The starting design is a 67-residue, three-helix minibinder that lays its first helix against the target, the nitrogen fixation protein NifQ from Pseudomonadota.

Target sequence: METAKCLCLRASGEGPAHPRQRISRRLQTGLFLATKNAEDRTMNAPELIAPELALLEPLDALDLLVIRCGLAESQRIGAQPLIRGLGPTSFEGLRALCAPEQDLENGAAADCFDEFEELFELLLDHAAPLDQMGIWLAASIATAAQRDNHLWQDMGLPSRRELSAVLRQRFPTLATLNVGDMKWKKFFYRQLCGRAGVPICKSPNCADCIDHAICFGPEE

Starting design: MTEDEFQFEMIVARALFKKGQVTKEQYIARRDELLAEFEAYAEANGGTEEDKEFLEKQKRRFEEALQ

Folding the sequences together gives this model.
Amino acid sequence: METAKCLCLRASGEGPAHPRQRISRRLQTGLFLATKNAEDRTMNAPELIAPELALLEPLDALDLLVIRCGLAESQRIGAQPLIRGLGPTSFEGLRALCAPEQDLENGAAADCFDEFEELFELLLDHAAPLDQMGIWLAASIATAAQRDNHLWQDMGLPSRRELSAVLRQRFPTLATLNVGDMKWKKFFYRQLCGRAGVPICKSPNCADCIDHAICFGPEE
Amino acid sequence: MTEDEFQFEMIVARALFKKGQVTKEQYIARRDELLAEFEAYAEANGGTEEDKEFLEKQKRRFEEALQ
């Protein structure tokens, strides 16, 4: 099948360093639940989901770095939306918490064929915990993963180190599957092809694959 | 609610249910809310045969998650 792409042949990119940013202090999460308008809601209302989101812990510095770098990189390249999938209210919640000093809006998605939804679901399936920040991180990562450079570059991060750290911290059961330390985009799309039952690699054994250096080479 | 937003919220709801963070009843209620919101959006914006096929596909994905 050709609906899933193997990223073994993606060209490496030399991206500029992301802009320096001041880490925002923790903000109240009440704004994120401003959509709680459950008048006359019966059992199992979205209100139960919203209270879970209202229990966000103080923000982790690595989480904030990843979100802020992702927003800044989307802005730098003129990408719209800045983060796929978030409607105006949901994005304003993210902005108010993670980037309160910035006046940002999330544009509408253009019609395009990509793997955002599949990768987003893969990440959520591996989130620990699956909380509001985990959802935002998954959306930011999946948005950047549709671009053409190394994933850490497309996320606006200073190095692969930060990307690996957030994946191990937030999506540990997925990150531990990357035992060979494969390039992250290549690893993700291999996982997606495996879930779809599509063998996209040229060899069943990575050690014998003619593209081994491309999949496992340095990200420079 | 656009299709992109609807798909996002459907994936989130499904993941929450698969991880046991919401009950079956909460998942079903959320599914019904999202379907109703998208149907209203699609109708307001000239609903198409593609919208109907998309909705049926999403309903099947909800049922698969219940298995």
């Amino acid at each position: 099948m050709e609906t899933a792409k193997c990223l073994c042949l993606r060209a490496s990119g030399e991206g500029p360093a992301h802009p320096r940013q001041r880490i925002s202090r923790r903000l109240q999460t009440g704004l994120f639940l401003a959509t709680k308008n459950a008048e006359d809601r019966t059992m199992n209302a979205p209100e139960l989901i919203a209270p879970e989101l209202a229990l966000l812990e103080p923000l982790d510095a690595l989480d904030l770095l990843v979100i802020r770098c992702g927003l800044a990189e989307s802005q730098r390249i003129g990408a719209q939306p800045l983060i796929r999938g978030l409607g105006p209210t949901s994005f304003e919640g993210l902005r108010a918490l993670c980037a309160p000093e910035q006046d940002l809006e999330n544009g509408a998605a253009a019609d395009c064929f990509d793997e955002f939804e599949e990768l987003f679901e893969l990440l959520l399936d591996h989130a620990a915990p699956l909380d509001q920040m985990g959802i935002w991180l998954a959306a930011s990562i999946a948005t950047a993963a549709q671009r053409d450079n190394h994933l850490w570059q497309d996320m606006g991060l200073p190095s692969r180190r930060e990307l690996s750290a957030v994946l191990r911290q937030r999506f540990p059961t997925l990150a531990t599957l990357n035992v060979g330390d494969m390039k992250w985009k290549k690893f993700f799309y291999r996982q997606l092809c495996g879930r779809a039952g599509v063998p996209i690699c040229k060899s069943p054994n990575c050690a014998d694959c003619i593209d081994h250096a491309i999949c496992f080479g340095p990200e420079e | 609610m656009t299709e992109d937003e609807f798909q996002f919220e459907m994936i989130v709801a499904r993941a929450l249910f698969k991880k046991g963070q919401v009950t079956k009843e909460q998942y079903i209620a959320r599914r019904d809310e999202l379907l109703a919101e998208f149907e209203a959006y699609a109708e307001a914006n000239g609903g198409t045969e593609e919208d109907k096929e998309f909705l049926e596909k999403q309903k099947r994905r909800f049922e698969e998650a219940l298995q």

All structures and binding effects described here come from computation, not measurement.

The binder's Phe8, Ile11 and Val12 gather around target Phe120. At one end of that helix, binder Asp4 pairs with target Arg84; toward the other, binder Arg14 and Lys18 meet an acidic patch formed by target Glu121 and Asp125.

Each candidate makes substitutions in the working design, meaning the best binder so far. They carry forward only if predicted binding improves.

## Positions 5 and 12

Problem: Does changing glutamate 5 to alanine and valine 12 to phenylalanine sacrifice binding strength?

Solution: Yes, predicted strength falls sharply. Glu5 originally touches target Gly87, and Val12 fits against target Phe120 and Ile135. The candidate cannot be placed reliably, so crowding by the larger ring is only a possible explanation.

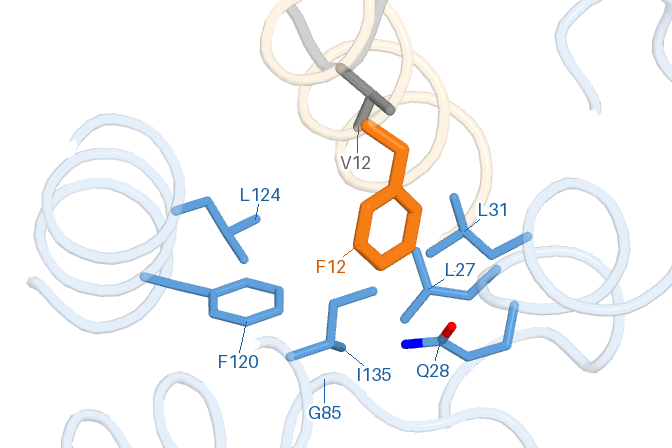
Valine 12 to phenylalanine, with the old side chain gray, the new one orange, and target residues including Phe120 and Ile135 blue. Each close-up shows one of several predicted models, with close polar atoms joined by dashes; the text counts only contacts that most of the models share.

## Positions 8 and 25

Problem: With phenylalanine 8 to glutamine and glutamate 25 to glutamine, does the candidate bind more tightly than the working design?

Solution: No, predicted binding is far weaker. Phe8 reaches target Gly85, Leu86, Phe120, Ile135 and Ala139, whereas Gln8 meets only Gly85 and Phe116. Position 25 makes no lasting contact either way, so a polar amide in this greasy pocket is the likelier cause.

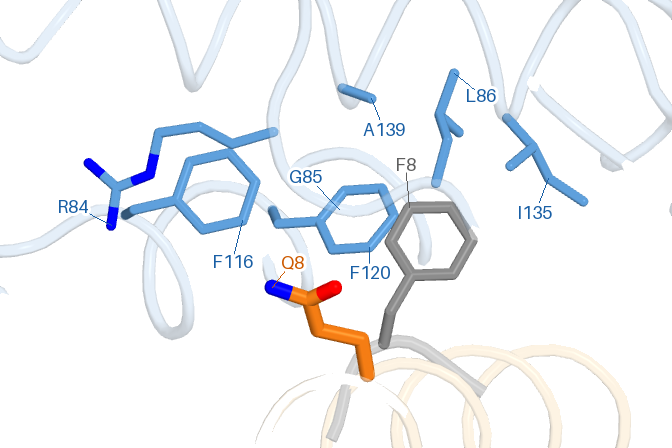
Phenylalanine 8 to glutamine, near target Gly85, Phe116 and Phe120.

## Positions 3 and 7

Problem: Do glutamate 3 to leucine and glutamine 7 to arginine improve binding?

Solution: Yes, an improvement is predicted, and both carry forward. Leu3 gains contact with target Asp111, and Arg7 adds a salt bridge to the existing packing against target Glu117. In the shifted pose, binder Lys57 and Gln58 also engage Glu117. Removing an acid and adding a base plausibly suits this acidic surface, despite target Arg84 nearby.

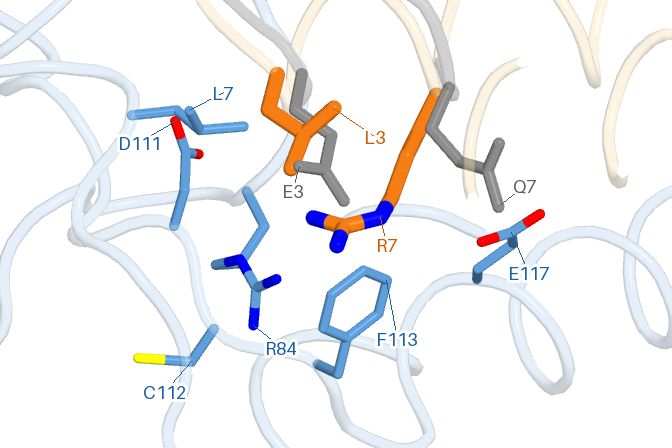
Glutamine 7 to arginine and glutamate 3 to leucine near target Asp111 and Glu117, with the old binder overlaid on the new pose.

## Positions 4 and 57

Problem: Which binds more tightly, the working design or a candidate with aspartate 4 to valine and lysine 57 to glutamine?

Solution: The working design, by prediction. Val4 touches target Ala109 and Asp111 but lacks aspartate's bonds to target Arg84 and Gly85. Gln57 gives up the salt bridges to target Glu117 and Glu118. The binder sits differently, perhaps because both charged anchors are gone.

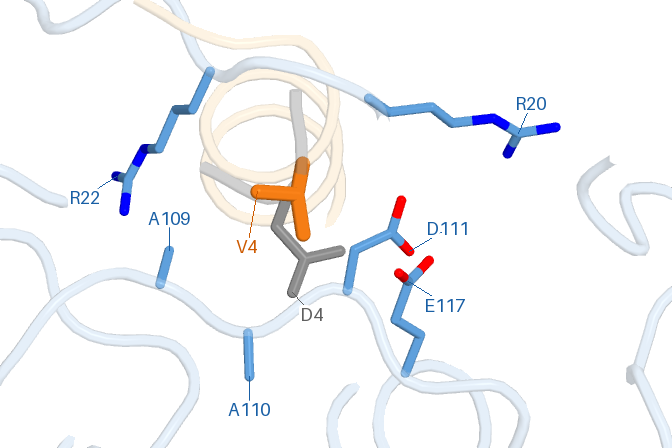
Aspartate 4 to valine near target Ala109 and Asp111, with the old binder overlaid on the new pose.

## Positions 3 and 14

Problem: Do leucine 3 to valine and arginine 14 to lysine help or hurt?

Solution: They hurt predicted binding. The shorter Val3 loses target Asp111, while Lys14 keeps the salt bridge to target Glu121 in a changed pose. Reach may matter even when chemical character is conserved.

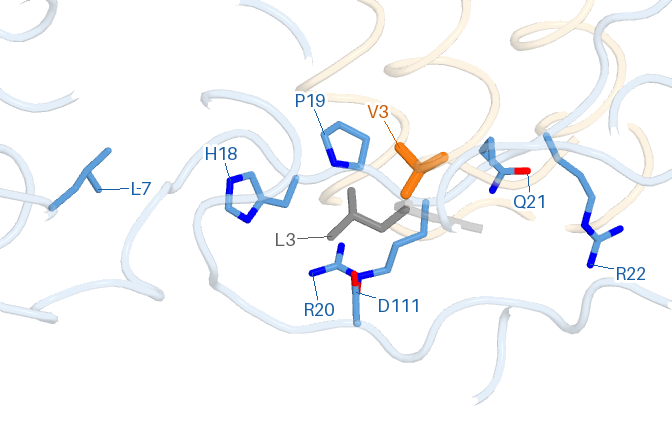
Leucine 3 to valine, with target Arg20 and Asp111.

## Positions 3 and 41

Problem: Do leucine 3 to phenylalanine and tyrosine 41 to histidine leave binding better or worse?

Solution: Worse, as modelled. Phe3 only grazes target Asp111, where leucine rests against it, and His41 loses tyrosine's faint touch on the same residue. Binder Lys57 and Gln58 also release target Glu117, suggesting that the cost spreads as the pose shifts.

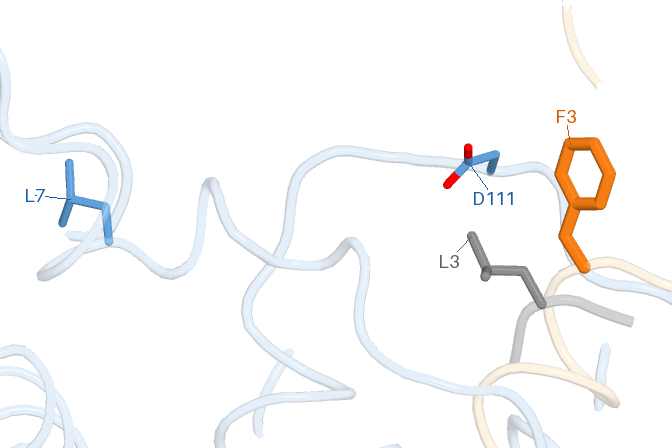
Leucine 3 to phenylalanine, with target Leu7 and Asp111.

## Positions 5 and 26

Problem: Do glutamate 5 to histidine and glutamine 26 to tryptophan cost binding strength?

Solution: Yes, computed strength drops. His5 adds a hydrogen bond to the backbone of target Gly87, and Trp26 trades a glancing contact with target Arg25 for packing against Leu48. However, binder Asp4 loses its hydrogen bond to target Gly85. The contacts alone do not explain the net loss.

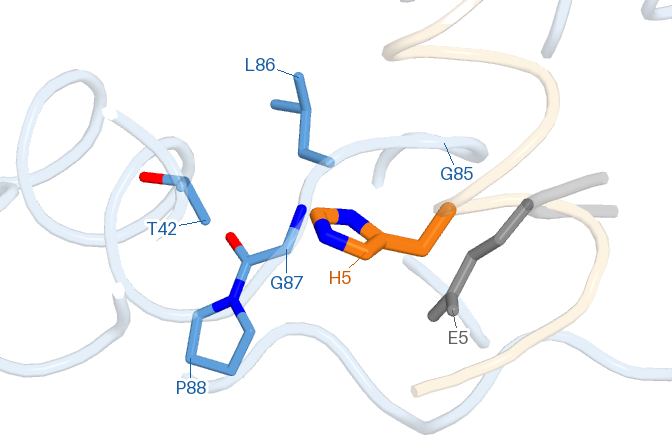
Glutamate 5 to histidine, beside target Gly85 and Gly87.

## Positions 7 and 30

Problem: Is binding tighter with arginine 7 to histidine and arginine 30 to tyrosine?

Solution: No, it is predicted to weaken. His7 still lies against target Glu117 but forms no salt bridge, as expected of a mostly neutral side chain. Tyr30 finds new contacts with target Leu33 and Pro46, which apparently do not compensate.

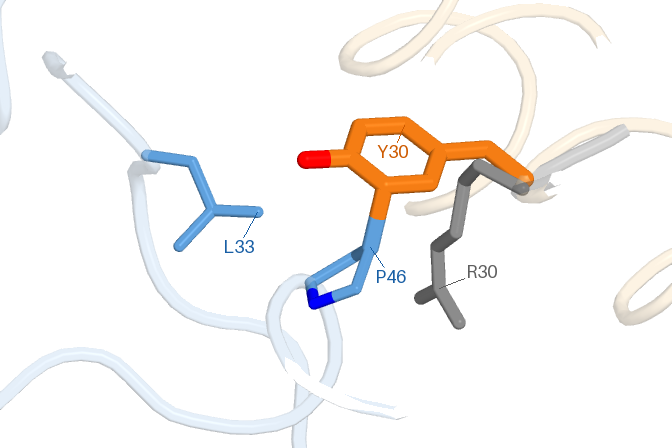
Arginine 30 to tyrosine near target Leu33 and Pro46, with the old binder overlaid on the new pose.

## Positions 5 and 8

Problem: Are glutamate 5 to lysine and phenylalanine 8 to methionine an improvement?

Solution: No, a large regression is predicted. Lys5 retains contact with target Gly87. Met8 keeps target Gly85 and Phe120 but loses Leu86 and Ile135, suggesting that the pocket needs the ring's breadth as well as its hydrophobicity.

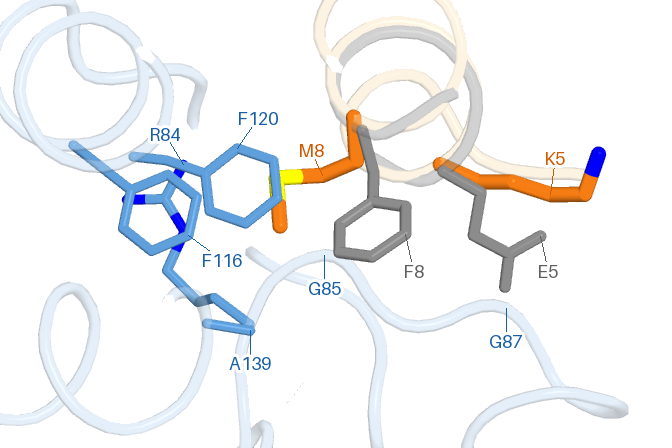
Phenylalanine 8 to methionine and glutamate 5 to lysine near target Gly87 and Phe120, with the old binder overlaid on the new pose.

## Positions 4 and 51

Problem: Between the working design and a candidate with aspartate 4 to histidine and aspartate 51 to methionine, which binds more tightly?

Solution: The working design, by a wide predicted margin. His4 keeps only target Ala109, losing Arg84 and Gly85, and the binder's third helix loses its bonds to target Glu117. Position 51 stays off the interface, which points toward the missing Asp4 carboxylate.

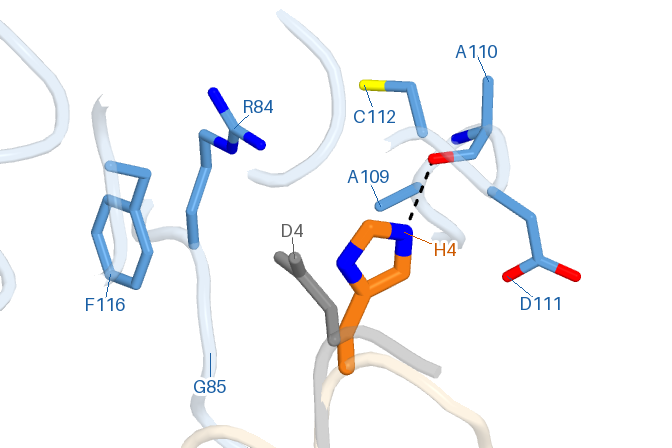
Aspartate 4 to histidine, with target Arg84, Gly85 and Ala109.

## Positions 21 and 61

Problem: Does changing glutamine 21 to glutamate and arginine 61 to lysine help or hurt?

Solution: Neither; predicted binding is about equal, and the working design stays. Glu21 loses glutamine's packing and backbone hydrogen bond at target Leu130. Where Arg61 pairs with target Glu117, Glu118 and Glu121, Lys61 keeps only Glu121. These lost contacts appear dispensable here.

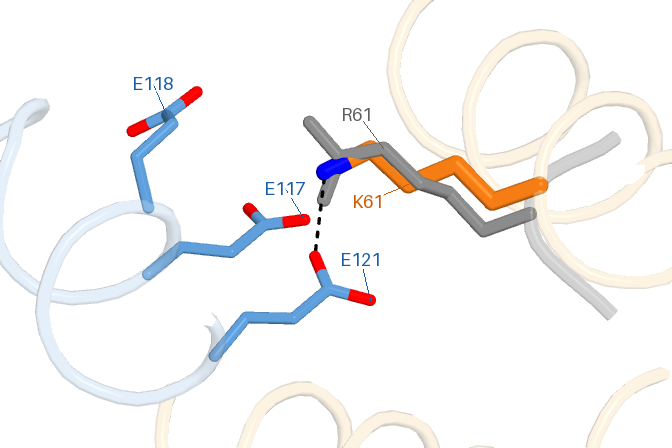
Arginine 61 to lysine, with target Glu117, Glu118 and Glu121.

## Positions 15 and 57

Problem: Is binding better or worse after alanine 15 to threonine and lysine 57 to histidine?

Solution: Worse, by prediction. Thr15 keeps target Leu124 and adds Leu130, but His57 forfeits the salt bridges to target Glu117 and Glu118. Either the lost charge or threonine's poorer fit to a helix could be responsible.

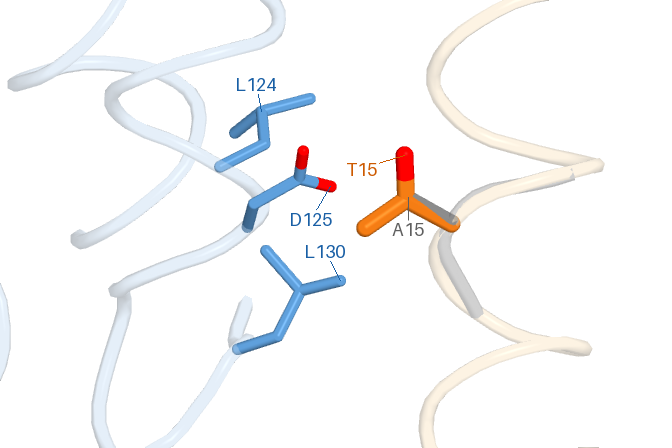
Alanine 15 to threonine near target Leu124 and Leu130, with the old binder overlaid on the new pose.

## Positions 14 and 18

Problem: Do arginine 14 to glutamine and lysine 18 to asparagine give up binding strength?

Solution: Yes, modelled strength declines. Both original residues pair with target Glu121, and Lys18 also pairs with target Asp125. The shorter, neutral amides hold no lasting contact and the pose changes, suggesting that this acidic patch helps position the helix.

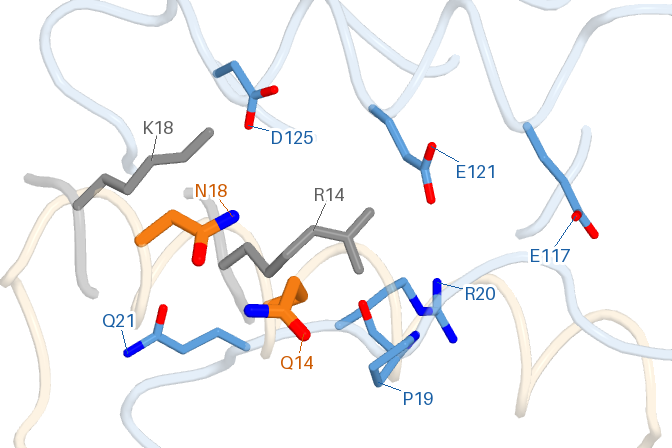
Arginine 14 to glutamine and lysine 18 to asparagine, with target Glu121 and Asp125.

## Positions 11 and 16

Problem: Does a candidate with isoleucine 11 to serine and leucine 16 to asparagine bind more tightly?

Solution: Yes, tighter binding is predicted, and both join the working design. Ser11 loses target Glu117 but stays against Phe120 and Glu121, adding a hydrogen bond to the latter. Asn16 only brushes target Leu130, leucine's former packing partner. Binder Arg14 takes over from Arg7 in pairing with target Glu117. A small hydroxyl may suit this acidic rim, though neither substitution is tested alone.

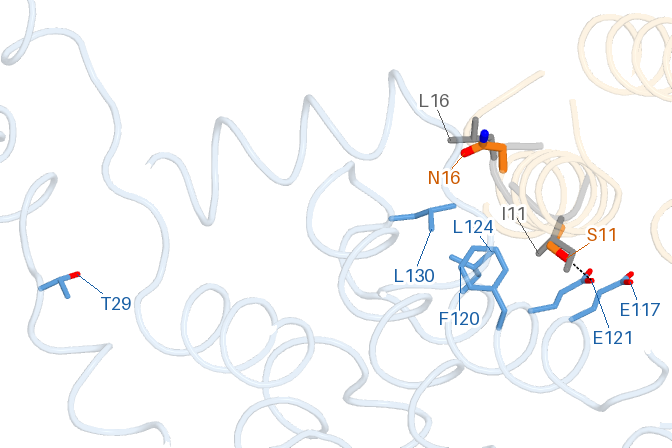
Isoleucine 11 to serine and leucine 16 to asparagine, with target Phe120, Glu121 and Leu130.

## Positions 4 and 15

Problem: Does binding improve with aspartate 4 to lysine and alanine 15 to phenylalanine?

Solution: No, the prediction is far worse. No reliable pose emerges, so any explanation is tentative. Lys4 would put a positive charge where aspartate pairs with target Arg84, and Phe15 would add bulk where alanine fits against target Leu124.

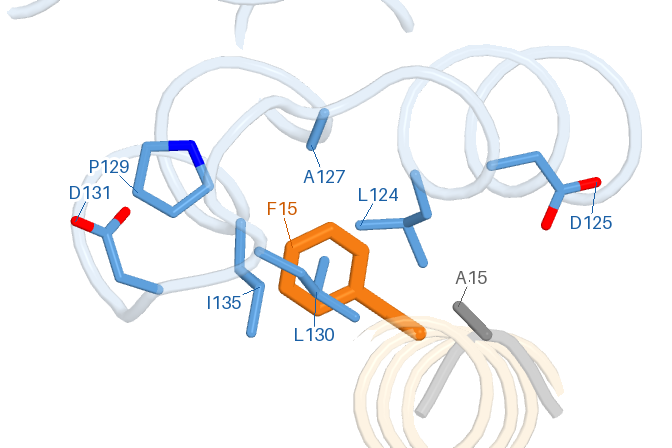
Alanine 15 to phenylalanine near target Leu124 and Leu130, with the candidate overlaid on the earlier pose.

## Positions 18 and 21

Problem: Which holds the target more tightly, a candidate with lysine 18 to asparagine and glutamine 21 to tryptophan, or the working design?

Solution: The working design is predicted to bind far more tightly. Its Lys18 pairs with target Glu121 and Asp125, and its Gln21 bonds to the backbone of target Leu130. The candidate's placement is uncertain; lost charge and added bulk may both contribute.

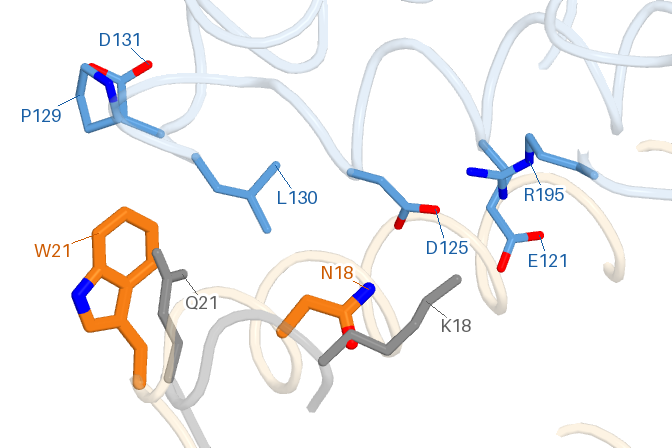
Glutamine 21 to tryptophan and lysine 18 to asparagine near target Asp125 and Leu130, with the candidate overlaid on the earlier pose.

## Positions 3 and 58

Problem: Do leucine 3 to phenylalanine and glutamine 58 to arginine help or hurt?

Solution: They are predicted to hurt. Phe3 loses target Asp111. Arg58 turns a hydrogen bond with target Glu117 into a salt bridge, but binder Lys57 loses its own bridge there, as does binder Lys18 with target Glu121. The neighbouring bases may compete for one acid.

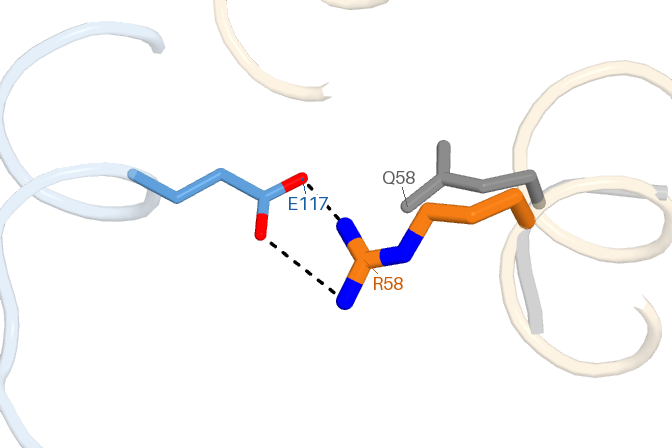
Glutamine 58 to arginine near target Glu117, with the old binder overlaid on the new pose.

## Positions 5 and 12 again

Problem: Do glutamate 5 to tyrosine and valine 12 to methionine leave binding better or worse?

Solution: Worse, as computed. Tyr5 loses target Gly87, and Met12 keeps target Ile135 but loses Phe120. Binder Asp4 also separates from target Arg84 and Gly85, so the larger side chains may be displacing the helix.

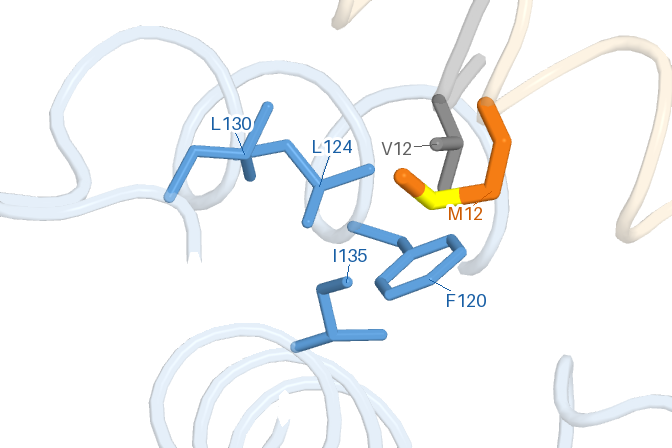
Valine 12 to methionine, with target Phe120 and Ile135.

## The resulting design

The best design overall combines glutamate 3 to leucine, glutamine 7 to arginine, isoleucine 11 to serine and leucine 16 to asparagine. Its interface is confidently modelled, and its predicted binding is far better than the starting design's.

Final sequence: MTLDEFRFEMSVARANFKKGQVTKEQYIARRDELLAEFEAYAEANGGTEEDKEFLEKQKRRFEEALQ

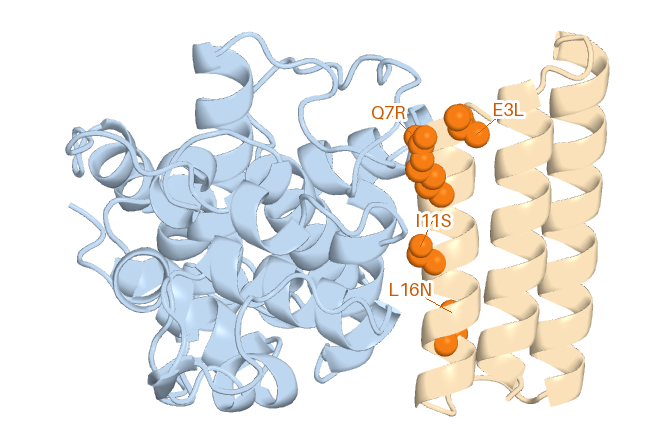
The whole final complex, with the target pale blue, the binder pale orange, and side chains that differ from the start as orange spheres.

The predictions favor a first helix with a closely fitted hydrophobic centre: aromatic Phe8 against target Leu86, Phe120 and Ile135, compact Val12 beside it, and small Ala15 against target Leu124. Near the helix's start, they favor an acid at position 4 for target Arg84 and Gly85, and leucine at position 3 for target Asp111.

Along the target's acidic stretch of Glu117, Glu118, Glu121 and Asp125, they favor long, basic side chains at binder positions 7, 14, 18 and 57, with neutral hydrogen-bonding groups at 11 and 58. Binder position 16 need not be hydrophobic. Because substitutions come in pairs, these individual preferences remain inferences.

The predictions argue against removing the binder's Asp4 charge or Phe8 ring, enlarging positions 12 or 15, and neutralizing the bases that face the acidic stretch. They also give little support to new peripheral contacts that come at the expense of these central ones.